User: The target is a DUF2267 domain-containing protein from Alphaproteobacteria, possibly a single domain of it, and the binder is a 63-residue minibinder.

Target: MTVPPEYLRASKDFEALLVDVRDTCMLSSVNQAYHTLRAVLHVFRDHVSVADALTFAGVLPAVPRAIFVEGWRPSGTPAPFPSCAALTREVKAIRPDHNLAPPSAISDVSAALRRAVEPQAFERVLSSLPPAARAFWAVEEGTARGTGGQIYIEGAQE

Starting design: MSKKEKKVKKELKKKIRKLLKKKGFIDFKAQLSLEEFAEKKGLSEEEFAKVFNAAYSEVKAEN

Predicted structure:
């Protein structure tokens, strides 16, 4: 029995994801892309239950999945999802000396992740989450294959 | 609903119609843009949520 292919190619897949995030966010380095990706993932995990966070993380490639849980000290009750503007401010506030996330960071990372993950699997996972969590990852059709519809009315005021 | 909220609702309906006609849904980036528009018009997050939901429902009812 050999190491499963997902783990054998994990670092190569991670580098490709960082290049995609760098280019989509118009950042100057993959290190900046890493900090942006990390910030978006960590903001998302702070607004969902541990169970929902783990369900979402399960669809991620191996290295982003590890980053998702890195250093996590979950509270018992997650803060409700605030506005998109507030979420964007939260992303930009994480390690602001290193994290140069653009205002579009959440949308850009979502598009890059959707390109890196099997589309039907990604949509199935999002369909199992609360509407606000699903809305966090909604992107314009032309930027990612297999995007799900946005259910913003359900997620706007949970 | 205040006069300010009614005026913003009118503008939001125009923007929502364009987004739904062009794309069929409102993604995160578009929602952020609508929030920024309302903030510049002086609406709080709670006021925006109320006005947006009314505007969206009214646009959906047009079809």
């Amino acid at each position: 029995m050999t190491v499963p292919p997902e783990y054998l190619r994990a670092s190569k897949d991670f580098e490709a994801l960082l290049v995609d995030v760098r280019d989509t966010c118009m950042l100057s380095s993959v290190n900046q892309a890493y900090h942006t990706l990390r910030a978006v993932l960590h903001v998302f995990r702070d607004h969902v239950s541990v169970a929902d966070a783990l369900t979402f993380a399960g669809v991620l490639p191996a290295v982003p999945r590890a980053i998702f849980v890195e250093g996590w000290r979950p509270s018992g009750t997650p803060a409700p999802f605030p506005s998109c503007a507030a979420l964007t401010r939260e992303v930009k506030a994480i390690r602001p000396d290193h994290n140069l996330a653009p205002p579009s960071a959440i949308s850009d990372v979502s598009a890059a992740l959707r390109r890196a993950v099997e589309p039907q699997a990604f949509e199935r996972v999002l369909s199992s989450l609360p509407p606000a969590a699903r809305a966090f990852w909604a992107v314009e059709e032309g930027t990612a294959r297999g995007t799900g519809g946005q259910i913003y009315i359900e997620g706007a005021q949970e | 609903m205040s006069k300010k909220e009614k005026k913003v609702k009118k503008e939001l309906k125009k923007k929502i119609r364009k987004l739904l006609k062009k794309k069929g849904f409102i993604d995160f980036k578009a929602q952020l843009s609508l929030e920024e528009f309302a903030e510049k018009k002086g609406l709080s997050e709670e006021e925006f949520a109320k006005v947006f939901n009314a505007a969206y429902s009214e646009v959906k009812a047009e079809n």

How does this design sit?

Reply: The binder's second helix lies against target residues Ser83 to Leu87, with its Phe28 also reaching Ile106 and Phe136. The preceding loop runs along the target's Val139 and Glu140, and the third helix meets Arg89 and the target's tail. All structures and outcomes here are computed, not measured, with each effect drawn from comparing predicted interfaces.

User: Binder Lys29 grazes the target's Ser107. Is the Lys29 to Glu variant predicted to improve on the starting design?

Reply: No, it is a large step backward, with no reliable placement on the target. So slight a contact hardly explains this, though the charge reversal may matter.

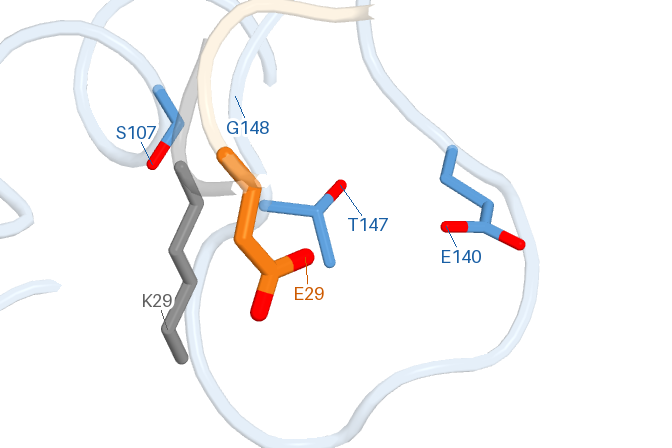
Lys29 to Glu near target Ser107 and Glu140, with the old side chain gray, the new one orange and target residues blue. In every panel, a dashed line is a polar contact in that particular model; the text goes by what most predictions agree on, which may be fewer bonds.

User: Binder Gln31 rests against target Cys84. Is Gln31 to Asn predicted to strengthen or weaken binding?

Reply: To weaken it greatly, leaving the binder's position uncertain. Asn keeps the amide but is one carbon shorter, so reach may matter here.

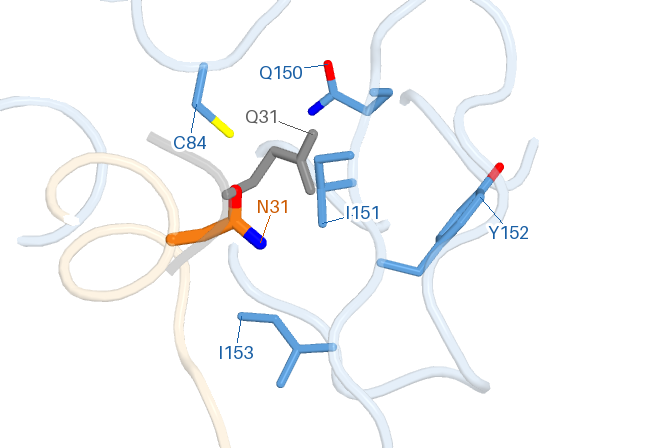
Gln31 to Asn near target Cys84 and Tyr152.

User: Binder Phe28 nestles among target Cys84, Leu87, Ile106 and Phe136, Glu35 hydrogen-bonds to the backbone of Cys84 and Ala85, and Tyr56 touches Ile153. True or false: with Phe28 to Gln, Glu35 to Ser and Tyr56 to Phe, predicted binding falls below the running best.

Reply: True, far below, and no dependable complex emerges. A polar Gln probably suits that hydrophobic pocket poorly, but the replacements cannot be judged separately.

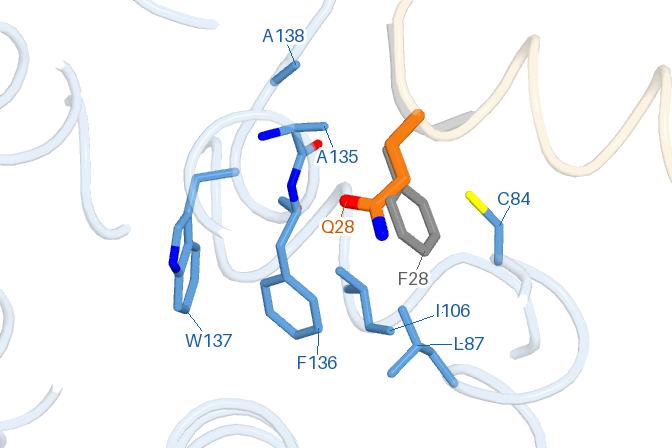
Phe28 to Gln, overlaid on the earlier pose, near target Leu87, Ile106 and Phe136.

User: Phe25, in the binder's loop, lies against target Val139 and Glu140. Does Phe25 to Tyr hurt predicted binding?

Reply: Yes, badly, and the docking becomes uncertain. The added hydroxyl may be hard to accommodate there.

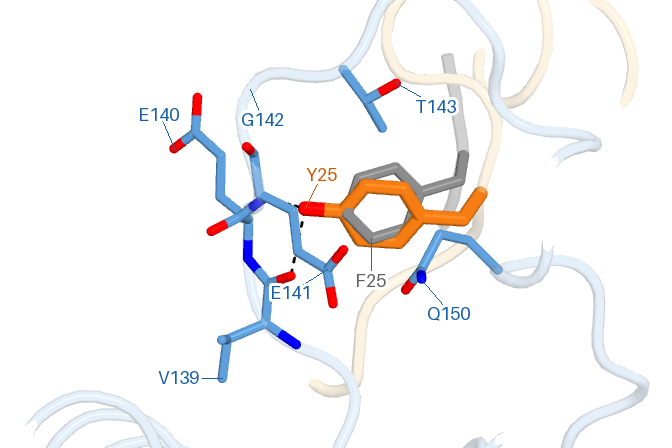
Phe25 to Tyr near target Val139 and Glu140.

User: Phe37, in the binder's second helix, has no lasting contact with the target. Would Phe37 to Trp be a predicted step backward?

Reply: No, a step forward, and it becomes the running best. Trp37 makes no lasting contact either, so the interface does not explain the gain. The larger ring might steady the binder's own fold.

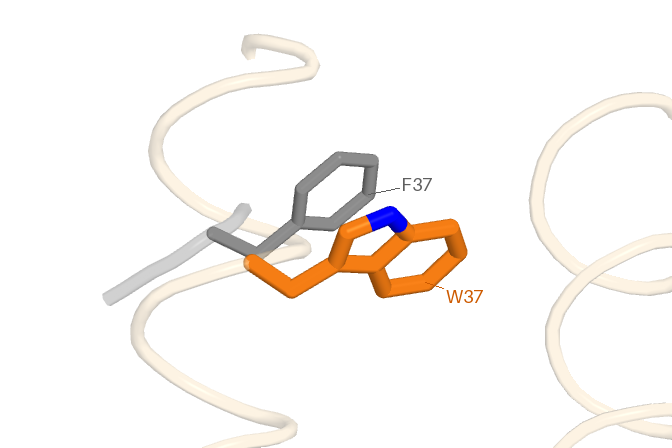
Phe37 to Trp, with no target residue close enough to draw.

User: Binder Phe28 fills its pocket, Glu35 holds the target backbone, and Asn53 touches target Tyr152 and Ala156. Is Phe28 to Gln with Glu35 to Leu and Asn53 to Phe predicted to improve on the running best?

Reply: No, it is far worse and finds no settled position. Leu cannot make Glu35's side-chain hydrogen bonds, though losing Phe28 could equally be responsible.

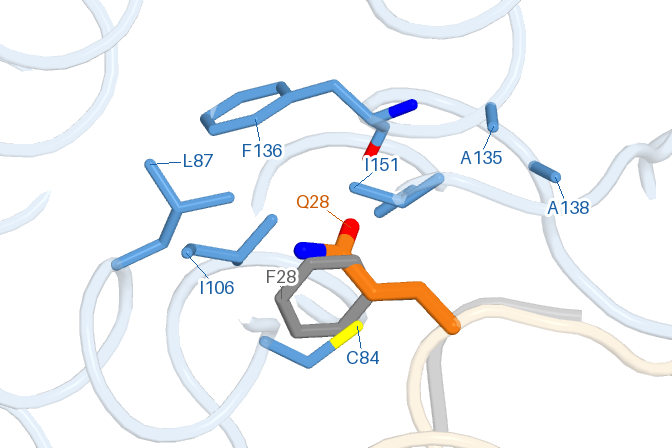
Phe28 to Gln, overlaid on the earlier pose, near target Cys84, Leu87 and Phe136.

User: Lys60, in the binder's third helix, makes no regular target contact. Is Lys60 to Asp predicted to strengthen or weaken binding?

Reply: To weaken it sharply in this design, with no trustworthy placement. The contacts offer no explanation.

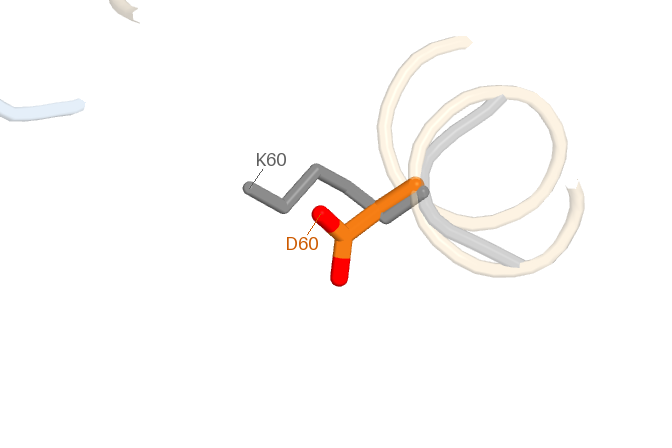
Lys60 to Asp, overlaid on the earlier pose, with no target residue close enough to draw.

User: Binder Lys23 forms a salt bridge with target Glu140, Phe25 now touches Val139 and Gly148, and Glu35 bonds to the backbone of Cys84 and Ala85. True or false: Lys23 to His, Phe25 to Ile and Glu35 to Gly together lower predicted binding.

Reply: True, by a wide margin, and the arrangement is unresolved. Giving up both a charge pair and those hydrogen bonds could account for it, but no replacement is isolated.

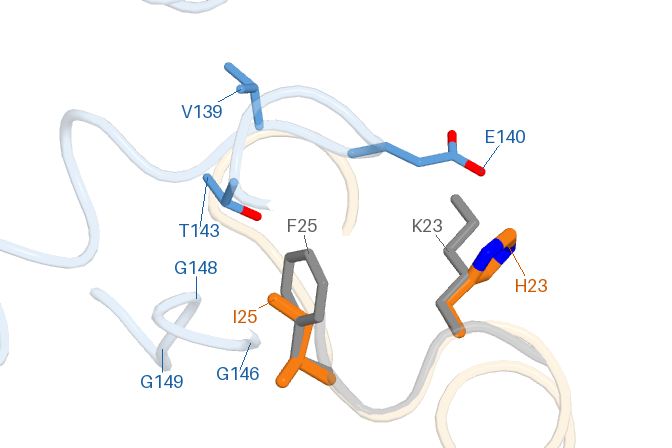
Phe25 to Ile and Lys23 to His, overlaid on the earlier pose, near target Val139 and Glu140.

User: Binder Phe28 sits against target Cys84, Leu87, Ile106 and Phe136. Does Phe28 to Glu alone hurt predicted binding?

Reply: Yes, severely, and no convincing complex remains. Burying a carboxylate among nonpolar side chains is costly, which suggests this pocket wants a hydrophobic occupant.

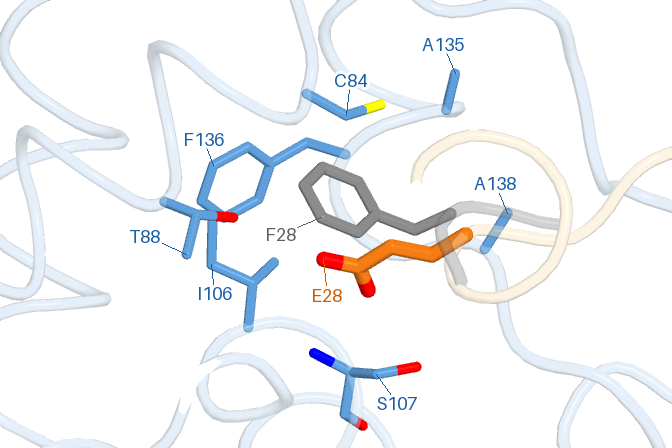
Phe28 to Glu, overlaid on the earlier pose, near target Cys84, Ile106 and Phe136.

User: Binder Phe25 touches target Val139 and Gly148, Asp27 bonds to Glu140's backbone while lying near its negative charge, and Asn53 meets Tyr152 and Ala156. Would Phe25 to Leu, Asp27 to Ser and Asn53 to Gln be a predicted step backward?

Reply: No, a step forward, and all three carry into the running best. The binder shifts: Leu25 brushes Val139 and Glu140, Ser27 rests against both, and Gln53 has no steady partner. Relieving repulsion with Glu140 may help, though the credit cannot be divided.

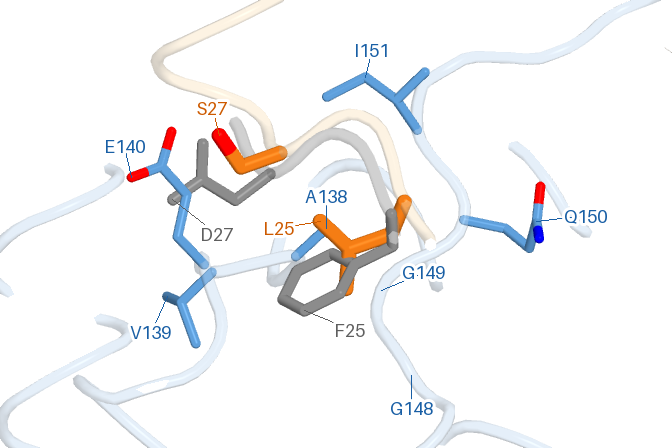
Asp27 to Ser and Phe25 to Leu near target Ala138, Val139 and Glu140.

User: Binder Gln31 still leans on target Cys84. Is Gln31 to Lys predicted to improve on the running best?

Reply: Yes, an improvement, and it is kept. Lys31 stays against Cys84 while the binder repositions. Given the result with the shorter Asn, a long side chain seems to suit this spot.

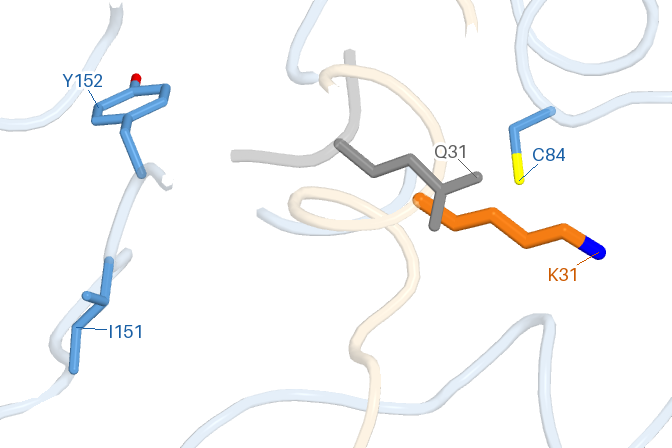
Gln31 to Lys near target Cys84, Ile151 and Tyr152.

User: Binder Leu19 skims target Glu140, Phe28 occupies the pocket, and Lys29 grazes Ser107. Is Leu19 to Arg with Phe28 to Gly and Lys29 to Pro predicted to strengthen or weaken binding?

Reply: To weaken it greatly, with no clear docking. Gly would leave the pocket empty, and Gly and Pro may both unsettle the helix.

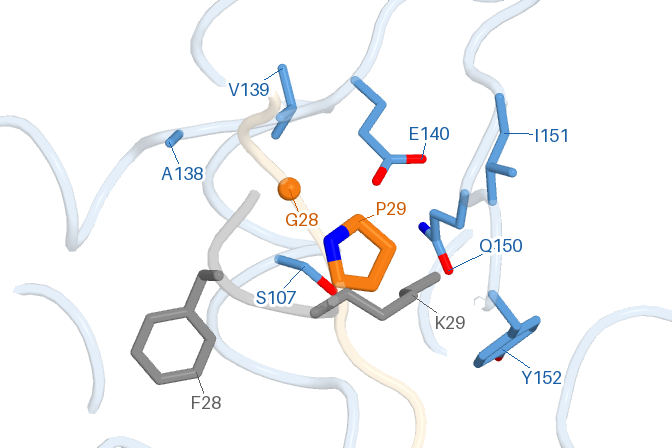
Phe28 to Gly and Lys29 to Pro, overlaid on the earlier pose, near target Ser107 and Ala138.

User: Binder Leu32 lies on target Cys84 and Ala85, while Gln53 and Lys60 lack steady partners. True or false: Leu32 to Gly, Gln53 to Asn and Lys60 to Asp together lower predicted binding.

Reply: False; predicted binding improves, making this the running best. The binder shifts, with Gly32 just brushing Cys84, Asn53 hydrogen-bonding to Phe81's backbone, and Asp60 touching Pro131 and forming a salt bridge with Arg134.

Binder Phe28 gains a backbone hydrogen bond to Ala135, and Lys31 bonds to Pro82's backbone and touches Ser83, while Glu45 loses its bond to Ser83. Since Asp60 fares badly alone in an earlier design, it probably depends on this new seating, which the smaller Gly32 may permit.

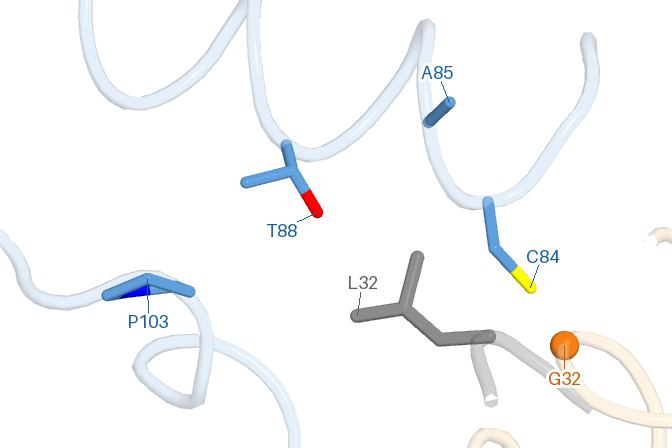
Leu32 to Gly near target Cys84, Ala85 and Thr88.

User: Binder Phe52 lightly touches target Ala135. Does Phe52 to Ile hurt predicted binding?

Reply: Yes, heavily, and the placement becomes unreliable. That faint contact explains little; the ring may instead support the binder's core.

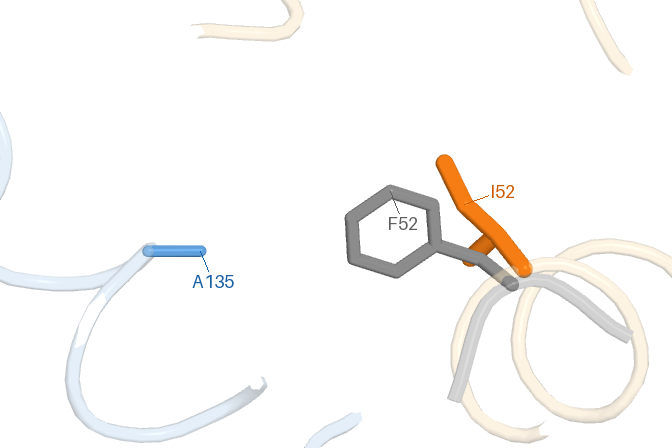
Phe52 to Ile, overlaid on the earlier pose, near target Ala135.

User: Binder Glu45 forms a salt bridge with target Arg89. Would Glu45 to Gln be a predicted step backward?

Reply: Yes, predicted binding worsens, so Glu45 stays. Gln45 still hydrogen-bonds to Arg89, while binder Leu25 settles against Val139 and Lys31 loses touch with Ser83. The near-identical shape suggests that the charge is what counts.

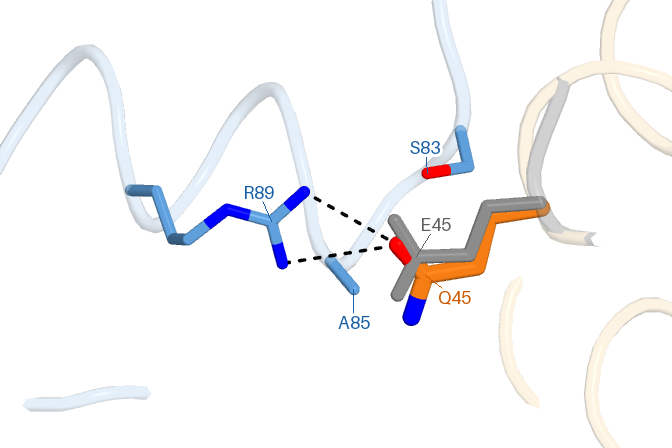
Glu45 to Gln, with the old binder overlaid on the new pose, near target Ser83, Ala85 and Arg89.

User: Binder Ile26 skims target Ala135 and Ala138, Ser27 touches Ala138 and Val139, and Phe28 fills the pocket. Is Ile26 to Ser with Ser27 to Asp and Phe28 to Asn predicted to improve on the running best?

Reply: No, it is a large setback, with no secure position. A small polar residue in the pocket is a likely cause, and Asp27 may also restore repulsion with Glu140.

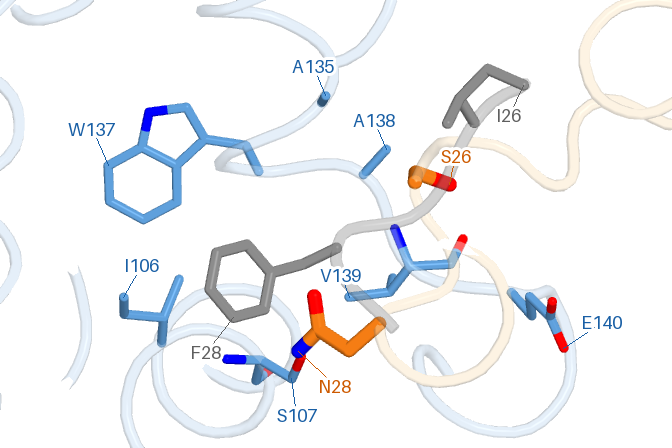
Phe28 to Asn and Ile26 to Ser, overlaid on the earlier pose, near target Ile106, Ala135 and Ala138.

User: Binder Phe28 sits in the pocket, Glu35 bonds to target Ser83 and the backbone of Cys84 and Ala85, and Asn53 bonds to Phe81's backbone. Is Phe28 to Thr with Glu35 to His and Asn53 to Ile predicted to strengthen or weaken binding?

Reply: To weaken it greatly, leaving no credible placement. The pocket filling and the hydrogen bonds are probably disrupted together.

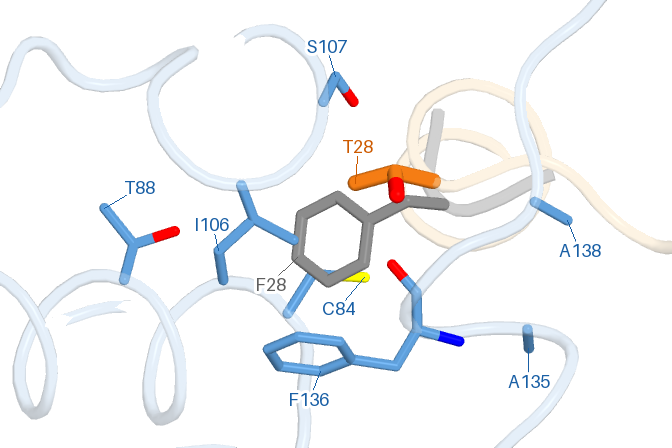
Phe28 to Thr, overlaid on the earlier pose, near target Cys84, Ile106 and Phe136.

User: Which design comes out best, and what does this target want?

Reply: The best carries Leu25, Ser27, Lys31, Gly32, Trp37 and Asp60, with Asn53 restored. It is predicted to bind far better than the start, through a confidently modelled interface.

Final design: MSKKEKKVKKELKKKIRKLLKKKGLISFKAKGSLEEWAEKKGLSEEEFAKVFNAAYSEVDAEN

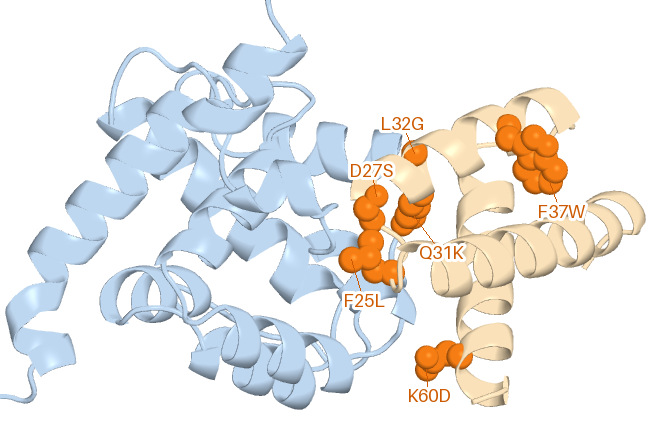
The whole final complex, with the target pale blue, the binder pale orange and side chains that differ from the start as orange spheres.

The predictions favor a large hydrophobic ring at binder position 28, among target Cys84, Leu87, Ile106 and Phe136, with its backbone bonded to Ala135 and Ala138. They favor a long Lys31 reaching Pro82, and acids at 45 and 60 facing Arg89 and, in the final seating, Arg134. Glu35, bonded to target residues Ser83 to Ala85, and Asn53, bonded to Phe81's backbone, look well suited, as do a neutral Ser27 and a small Gly32, though all are changed only in groups. Trp37 and Phe52 are favored too, perhaps for the binder's fold.

The predictions disfavor small, polar or charged residues at 28, a shorter side chain at 31, a neutral one at 45, Glu at 29 and Tyr at 25.